The target is a polyketide cyclase/dehydrase from Helotiales, and the binder is a nanobody.

Target sequence: MTIVSSSTIIAVPPSVVRSTFLDWPNLTTWDKRYMKTLTPLLPSGSPDPSKTSGLSVVPGDRVHGTFWGGEAYLEILENSESQMRWKGVWHGLVAVRCFRWEEVELDGKTGTKFTQSEEAKGFMGGVLVVDGWLGGNLKKKFEEFNGDLKAWCERDVGGGK

Starting nanobody, numbered sequentially along the chain: QVQLVESGGALVQPGGSLRLSCAASGFTSRIYIMRWYRQAPGKEREWVAGMLVGYNIISYEDSVKGRFTISRDDARNTVYLQMNSLKPEDTAVYYCNVDSKPEYWGQGTQVTVSS

A model of the two together, with the target as the first chain:
């Protein structure tokens, strides 16, 4: 079940938003406050030397994330043209983060409804994770992240190329 | 078969310029992102620059901003890295990376900045 969600409209096609979000070496160029690195891992737990971004990760792949507030180990649950979903475990609590890019029409052009959401495993567990940990600021962090992604994707829209 | 061929690496003096090229061939699927990485002796490989194909969304690692420019020739399926104001710290093997799900890597081209 979804316990936190934020959406924004981005005036570029879903494939552009998805490729931008999944270009993990480039994250800190536009996301100054939330994510630092997302590093795909080998089964051994070491960084995968052949894979640097999220475009090619598949369900079951593990990813080491570093954030301005800590680090986490993630498991990819879904990587489709419509969404990325990963599972994170923190102190025994499980949460699923979802990033969805949905096509919308914007005055004859293709745009994207980008949604970042948090799902919890079991009703009570999810409520406790969101309220107890992120202090109700998680939605604000999603809004800031989504807004920064929007601004980055749209800054060259006028050039078209 | 997919091929990535880097060229243009050389020995140059500090303050000099080089242009690296990466010719991509044999791709049958969409190319999403083209990137440059570098690896100095004894150091981890680091991302230098990247661009989303078709949308001219371009980004650079902080230490090369203003000195390096990534560009693409769509007709030749080639990505370039123009490197100006080169410093000894830019000495590395430079690798082309093309992300078409999966990622492909070139074998690298050596850049040496030394007086």
């Amino acid at each position: 079940m979804t316990i936190v969600s934020s959406s924004t409209i981005i005036a570029v096609p879903p494939s552009v938003v998805r490729s931008t979000f999944l270009d993990w070496p480039n994250l800190t160029t536009w996301d100054k406050r939330y994510m630092k690195t997302l590093t795909p891992l080998l089964p051994s737990g070491s960084p995968d030397p052949s894979k640097t971004s999220g475009l090619s990760v598949v369900p079951g792949d593990r990813v080491h994330g570093t954030f301005w507030g800590g680090e986490a180990y993630l498991e990819i649950l879904e990587n489709s043209e419509s969404q990325m979903r990963w599972k994170g475990v923190w102190h025994g609590l499980v949460a699923v983060r979802c990033f969805r890019w949905e096509e919308v029409e914007l005055d004859g052009k293709t745009g994207t409804k980008f949604t970042q959401s948090e799902e919890a495993k079991g009703f009570m567990g999810g409520v406790l994770v969101v309220d107890g940990w992120l202090g109700g600021n998680l939605k604000k962090k999603f809004e800031e992240f989504n807004g920064d992604l929007k601004a980055w994707c749209e800054r060259d829209v006028g050039g078209g190329k | 078969q997919v091929q990535l061929v880097e060229s243009g690496g050389a020995l140059v003096q500090p303050g000099g310029s080089l242009r690296l090229s990466c010719a991509a061939s044999g791709f049958t699927s969409r190319i999403y992102i083209m990137r440059w990485y570098r690896q100095a002796p004894g150091k981890e490989r680091e991302w230098v620059a990247g661009m989303l194909v078709g949308y001219n969304i371009i980004s650079y690692e902080d230490s090369v901003k203003g000195r390096f420019t990534i560009s693409r020739d769509d007709a030749r399926n080639t990505v370039y890295l123009q490197m100006n104001s080169l410093k000894p710290e830019d000495t590395a093997v430079y690798y082309c990376n093309v992300d078409s799900k999966p990622e492909y890597w070139g074998q690298g081209t050596q850049v040496t900045v030394s007086s």

The effects described here were worked out by computation, from modelled complexes and their interface scores; none was measured in an experiment.

The first design carried K101R/E103N, two replacements in CDR3 of the starting nanobody, which served as the first running best. Lys101 packed against the target's Leu55 and formed a salt bridge with its Glu81, although the target's Arg18, also positive, lay close by. Glu103 packed on the target's Lys51 and Thr52 and hydrogen-bonded to Thr52 and Ser53. On the computed record, K101R/E103N fell far below the running best, which stayed as it was. Arg101 hydrogen-bonded to the backbone of Leu55 and Val57 but lost the salt bridge, and Asn103 bonded to Ser50, Thr52 and Ser56. The binder's Tyr32 and Ile33 also lost their contact with Leu55, so weaker apolar cover there may have contributed.

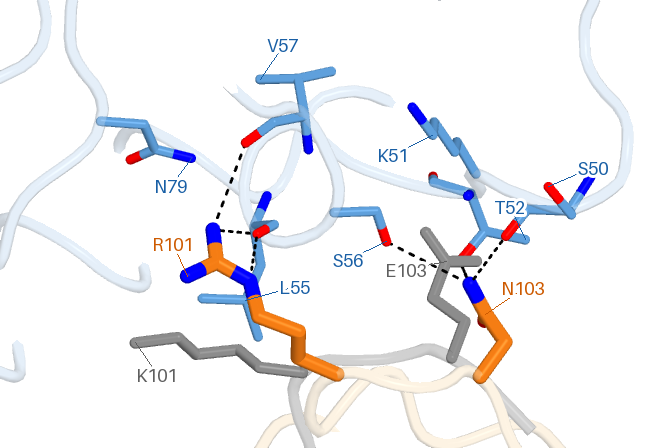
K101R/E103N beside the target's Ser50, Lys51, Thr52, Leu55 and Ser56, with the old side chains in gray, the new ones in orange and the target's residues in blue. Dashes in these pictures mark polar contacts in a single prediction; the description keeps to bonds found in a majority of the models.

The next design made two replacements in CDR2, G54L/S59N. Gly54 had no lasting contact with the target, while Ser59 hydrogen-bonded to the target's Asn26. Judged honestly, the G54L/S59N mutant looked in prediction like a large step backward, and neither change was kept. The model did not settle on a dependable bound arrangement, so the new contacts cannot be read. Leucine is much bulkier than glycine and asparagine is larger than serine, so crowding is possible, but this pair cannot show which change mattered.

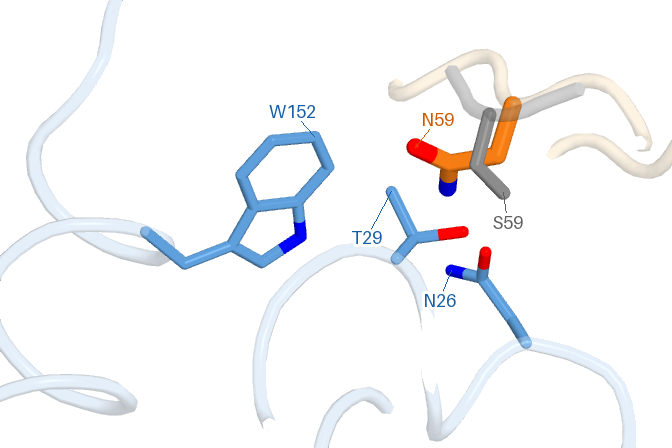
S59N near the target's Asn26, Thr29 and Trp152.

S59T then tested a smaller change at the same CDR2 position, again starting from Ser59 and its hydrogen bond to the target's Asn26. For the S59T mutant, predicted binding to the target was greatly diminished, and serine stayed. Thr59 kept the bond to Asn26 and added packing on Asn26, Thr29 and Trp152, yet the binder's neighboring Ile57 lost its contact with Trp152. More contact did not mean a better prediction here. The extra methyl group may have crowded the site, though the contacts alone do not settle it.

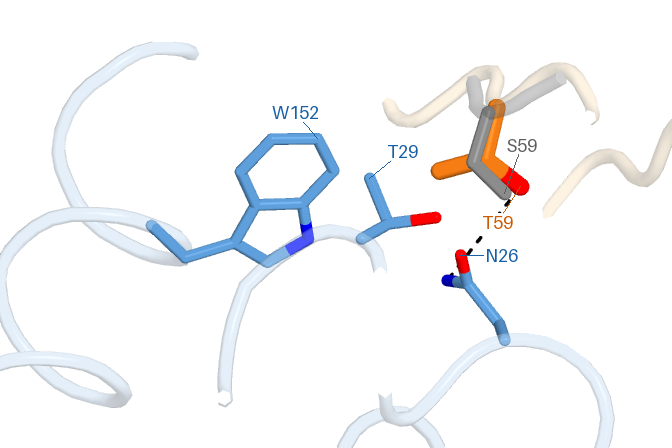
S59T near the target's Asn26, Thr29 and Trp152.

N56S/I57F altered two more CDR2 residues. Asn56 came only lightly near the target's Asp156, and Ile57 packed on Trp152, in a helix of the target. Following N56S/I57F, predicted binding was greatly reduced, so the running best was unchanged. Ser56 made no lasting contact, and Phe57 packed on the target's Val16 instead of Trp152. The binder's Tyr32 also lost Leu55. The larger aromatic ring may have fitted poorly beside Trp152, but the two replacements were not separated.

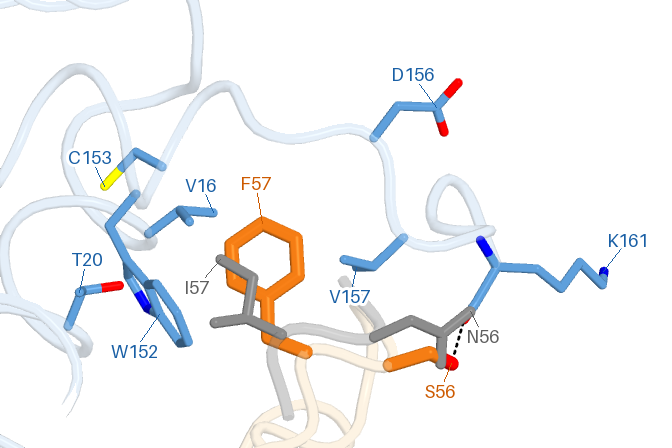
N56S/I57F near the target's Val16, Trp152, Cys153, Asp156 and Val157.

G54L was next made alone, in place of the CDR2 glycine that had no steady contact with the target. The G54L form was modelled as gripping the target far less tightly, and Gly54 was retained. No trustworthy placement emerged for Leu54. Since this one replacement was enough for a large predicted loss, it may also account for much of the earlier result with G54L/S59N. Glycine has no side chain, and a residue without contacts can still matter if there is little room for a larger one.

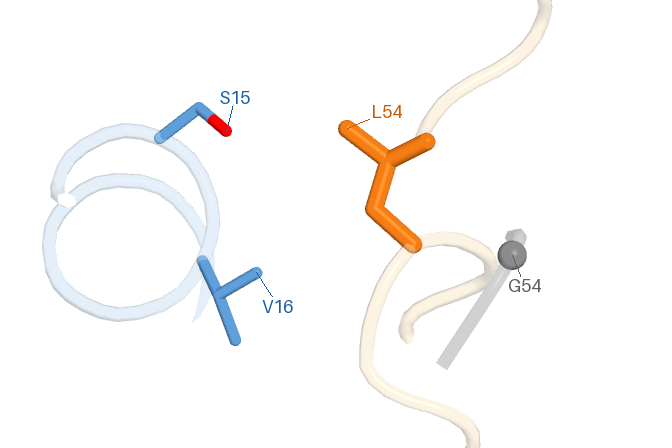
G54L laid onto the earlier design's pose, near the target's Ser15 and Val16.

I58V/K101A paired a CDR2 change with one in CDR3. Ile58 hydrogen-bonded through its own backbone to the target's Arg155; Lys101 had the Leu55 packing, the Glu81 salt bridge and the nearby Arg18 already described. On the matter of I58V/K101A, predicted binding improved, and both replacements were carried forward into a new running best. Val58 kept the backbone bond. Ala101 still packed on Leu55 but gave up the salt bridge, while Ile57 lost Trp152. Removing a positive charge from beside Arg18 may have helped, though the share owed to each replacement is unknown.

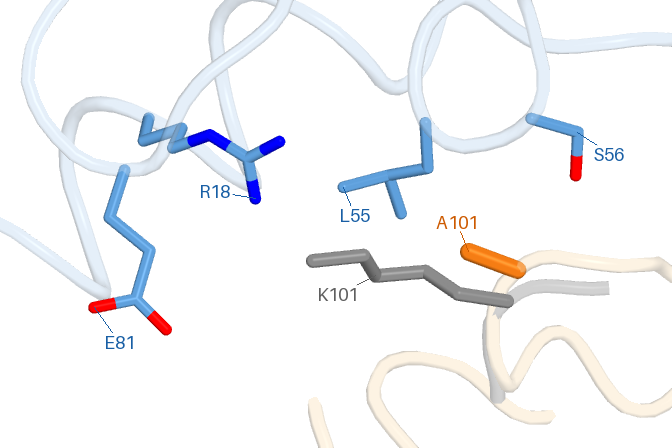
K101A near the target's Arg18, Leu55, Ser56 and Glu81.

A101P revisited the new CDR3 alanine, which packed on the target's Leu55. In the computed standings, A101P matched the running best, and alanine was kept. Pro101 packed on Leu55 and also on the neighboring Ser56. Both residues are small and uncharged, which probably explains why the predictions barely distinguished them.

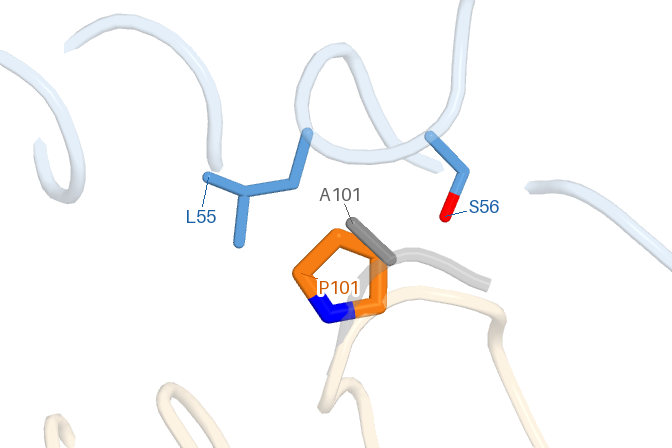
A101P near the target's Leu55 and Ser56.

I33L/A101L enlarged position 101 further and reshaped a CDR1 residue. Ile33 packed on the target's Asp23 and Leu55, and Ala101 on Leu55. To be candid, the I33L/A101L mutant looked in prediction like a large step backward, and neither leucine was carried forward. The modelled complex was too uncertain to assign either one a contact. Leu101 is bulkier than alanine and may have crowded Leu55, but the change at Ile33 could equally be involved.

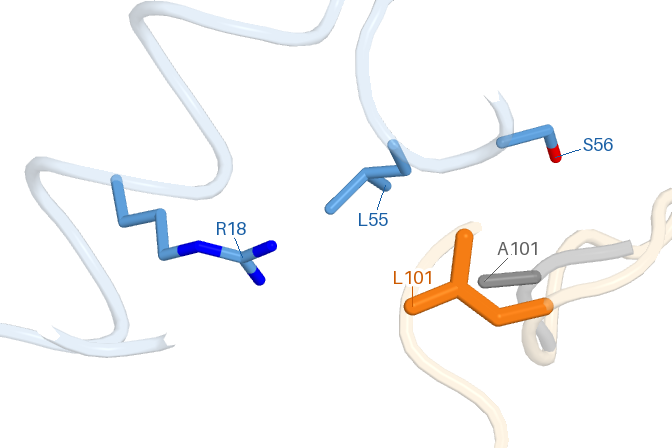
A101L laid onto the earlier design's pose, near the target's Arg18, Leu55 and Ser56.

D99N/E103W changed two acidic residues of CDR3. In the running best, Asp99 hydrogen-bonded to the target's Ser53 and Ser56 and packed on Leu55, while Glu103 packed on Lys51 and Thr52 and bonded to Thr52 and Ser53. With the D99N/E103W mutant, predicted target binding was greatly diminished, and both acids stayed. The new side chains could not be placed with confidence. Each replacement removed a negative charge, and tryptophan also added bulk, so either or both may have been responsible.

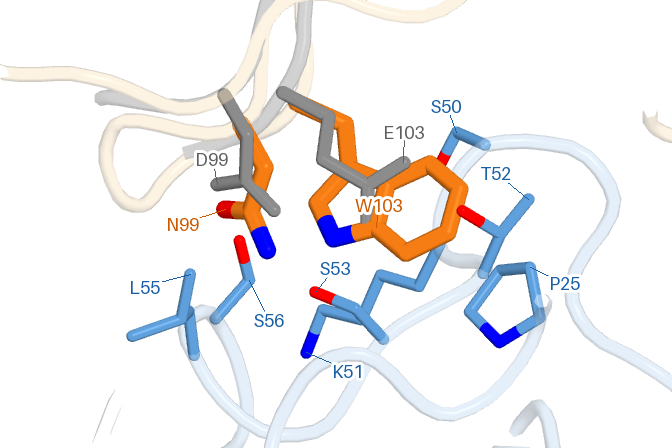
D99N/E103W laid onto the earlier design's pose, near the target's Lys51, Thr52, Ser53, Leu55 and Ser56.

D99E kept the negative charge at position 99 but lengthened the side chain that met Ser53, Ser56 and Leu55 on the target. Following D99E, predicted binding was greatly reduced, and aspartate remained. No reliable set of contacts was obtained for Glu99. Because the charge was preserved, the extra length is the likelier cause: an acid alone seems not to be enough here.

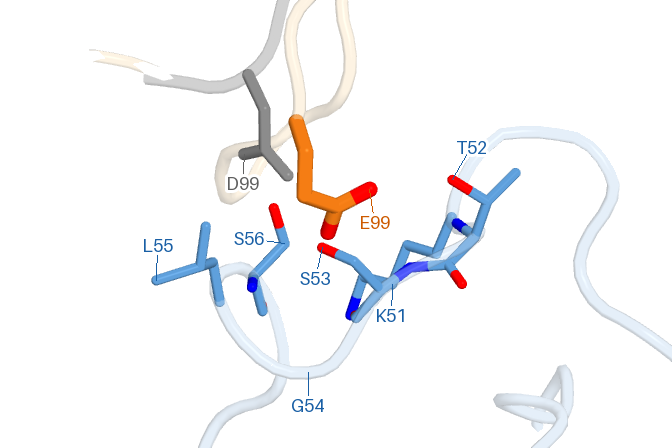
D99E laid onto the earlier design's pose, near the target's Thr52, Ser53, Leu55 and Ser56.

D99H placed an aromatic ring at the same CDR3 position, in place of the aspartate bonded to Ser53 and Ser56. The D99H form was predicted to hold the target far less tightly, and the running best stood. The model left the contacts of His99 unresolved. Histidine is larger than aspartate and lacks its negative charge, and either difference could explain the loss.

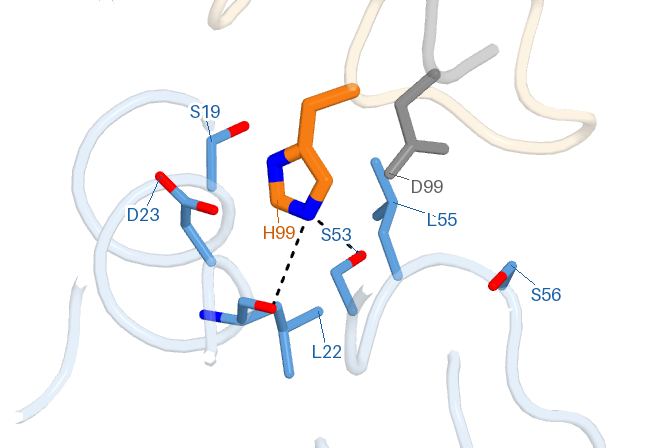
D99H near the target's Asp23, Ser53, Leu55 and Ser56.

Y32W/I33A turned to CDR1. Tyr32 packed on the target's Leu55, and Ile33 on Asp23 and Leu55. As for Y32W/I33A, predicted binding suffered badly, and the original pair was retained. Neither new residue had a dependable position at the interface. Tryptophan is larger than tyrosine and alanine smaller than isoleucine, so the apolar fit around Leu55 may have been upset, but the pair does not reveal which change did more.

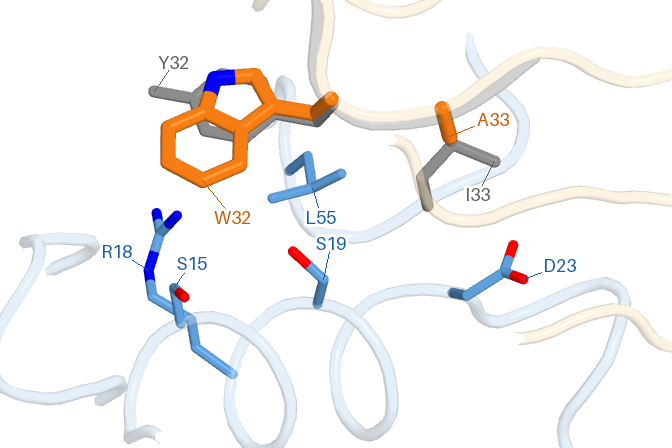
Y32W/I33A laid onto the earlier design's pose, near the target's Ser19, Asp23 and Leu55.

P102W replaced a CDR3 proline that made only marginal contact with the target's Ser56. Set against the running best, P102W was computed to be far inferior, and Pro102 was kept. The bound arrangement could not be modelled with confidence, so contacts give no explanation. The much larger tryptophan may not have been accommodated between Ala101 and Glu103.

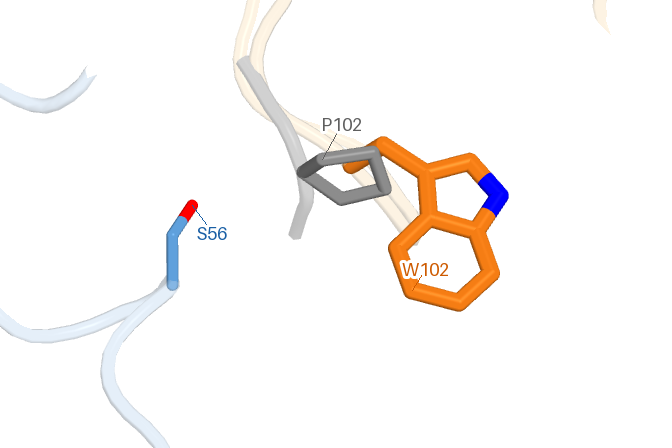
P102W laid onto the earlier design's pose, near the target's Ser56.

I57R put a long, positively charged side chain into CDR2, where Ile57 now packed on the target's Val16. In all honesty, the I57R mutant looked in prediction like an improvement, and arginine was carried forward in a new running best. Arg57 kept the packing on Val16, added Val157, and hydrogen-bonded through its side chain to the backbone of Cys153. It also sat near the target's Arg155, a like charge that should be unfavorable. The added hydrogen bond and packing probably outweighed that cost.

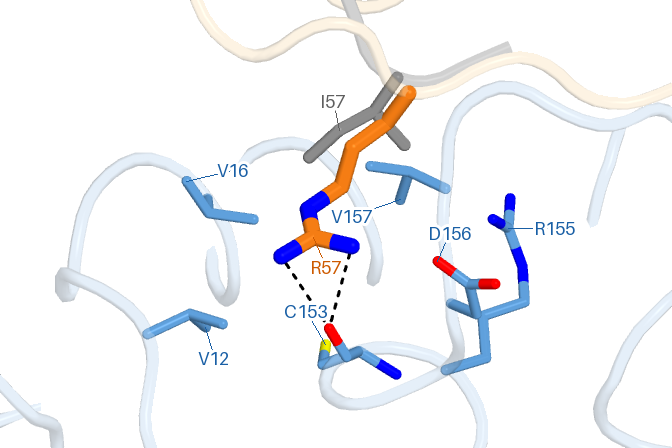
I57R near the target's Val16, Cys153, Arg155 and Val157.

R57I/E103D returned position 57 to isoleucine and shortened the acid at 103. Arg57 had the contacts just described; Glu103 still packed on the target's Lys51 and Thr52 and hydrogen-bonded to Thr52 and Ser53. For the R57I/E103D mutant, predicted binding was greatly diminished, and neither change was kept. The new contacts were not resolved. Isoleucine cannot form Arg57's side-chain hydrogen bond, and aspartate is shorter than glutamate, but the loss cannot be divided between them.

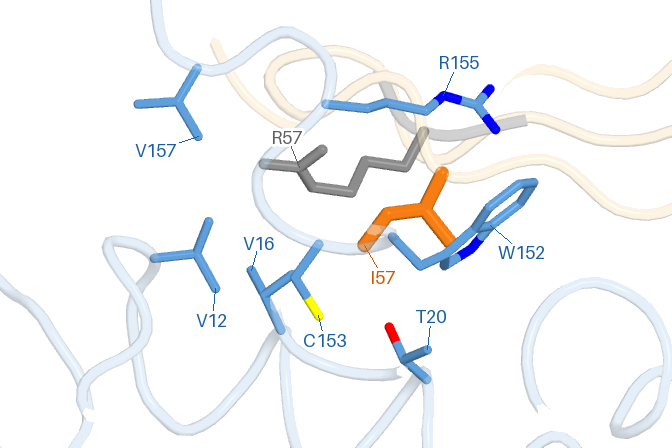
R57I near the target's Val16, Trp152, Cys153, Arg155 and Val157.

Y55K/E103D combined the same change at 103 with a new one in CDR2. Tyr55 hydrogen-bonded to the target's Ser15 and packed on Val16, while Glu103 had its usual contacts with Lys51, Thr52 and Ser53. After Y55K/E103D, binding was predicted to be greatly reduced, and the running best held. No firm contacts could be assigned to either residue. Lysine lacks tyrosine's aromatic ring for packing on Val16, and the shorter acid may also have mattered; the two effects remain entangled.

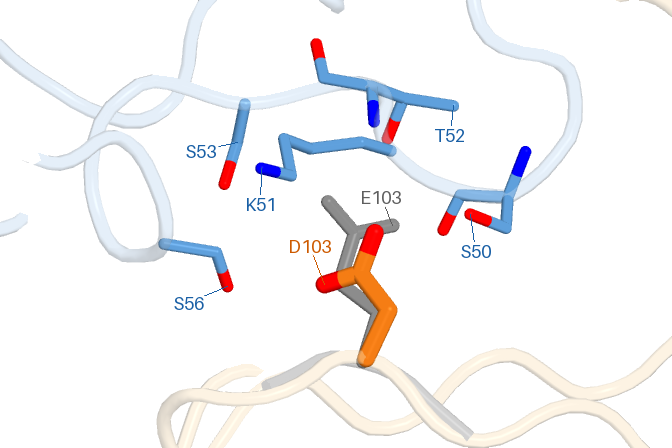
E103D laid onto the earlier design's pose, near the target's Ser50, Lys51, Thr52 and Ser53.

The best design overall therefore carried I57R, I58V and K101A, and was predicted to bind better than the starting nanobody.

Final nanobody: QVQLVESGGALVQPGGSLRLSCAASGFTSRIYIMRWYRQAPGKEREWVAGMLVGYNRVSYEDSVKGRFTISRDDARNTVYLQMNSLKPEDTAVYYCNVDSAPEYWGQGTQVTVSS

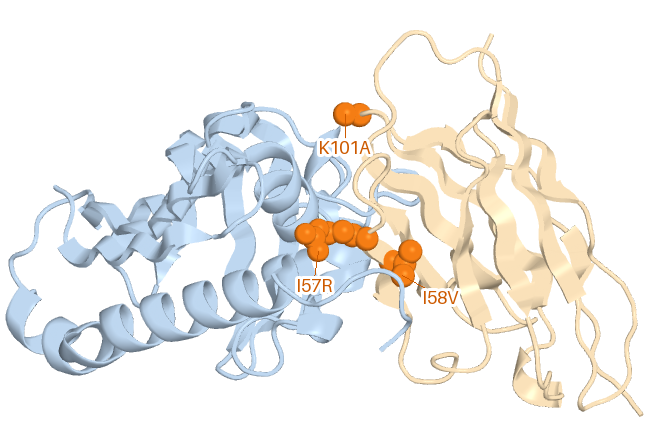
The whole final complex, with the target in pale blue, the binder in pale orange and the side chains that differ from the start as orange spheres.

For this target, the predictions favor a binder that covers Leu55 with modest apolar contacts and surrounds it with well-sized polar groups. Position 99 carries much of the interface and favors aspartate: glutamate and histidine each fared far worse alone. Position 101 favors something small and uncharged, with alanine and proline about equal. Glutamate at 103 is the safer choice, since every design that replaced it did much worse, though always alongside another change. Position 57 favors arginine, which can reach both apolar surface and the backbone of Cys153.

Elsewhere, the predictions favor restraint. Gly54, Ser59 and Pro102 are best left alone, as a larger residue at each brought a large predicted loss. Tyr32, Ile33 and Tyr55 also appear worth keeping, but they were changed only in combination, so that advice is less certain. Arg35, which forms a salt bridge with the target's Asp23, was never varied, and its importance is only suggested by its contacts. What to avoid is added bulk in tight places, even where the original residue touches little, and the assumption that more contacts, or the same charge, will preserve binding.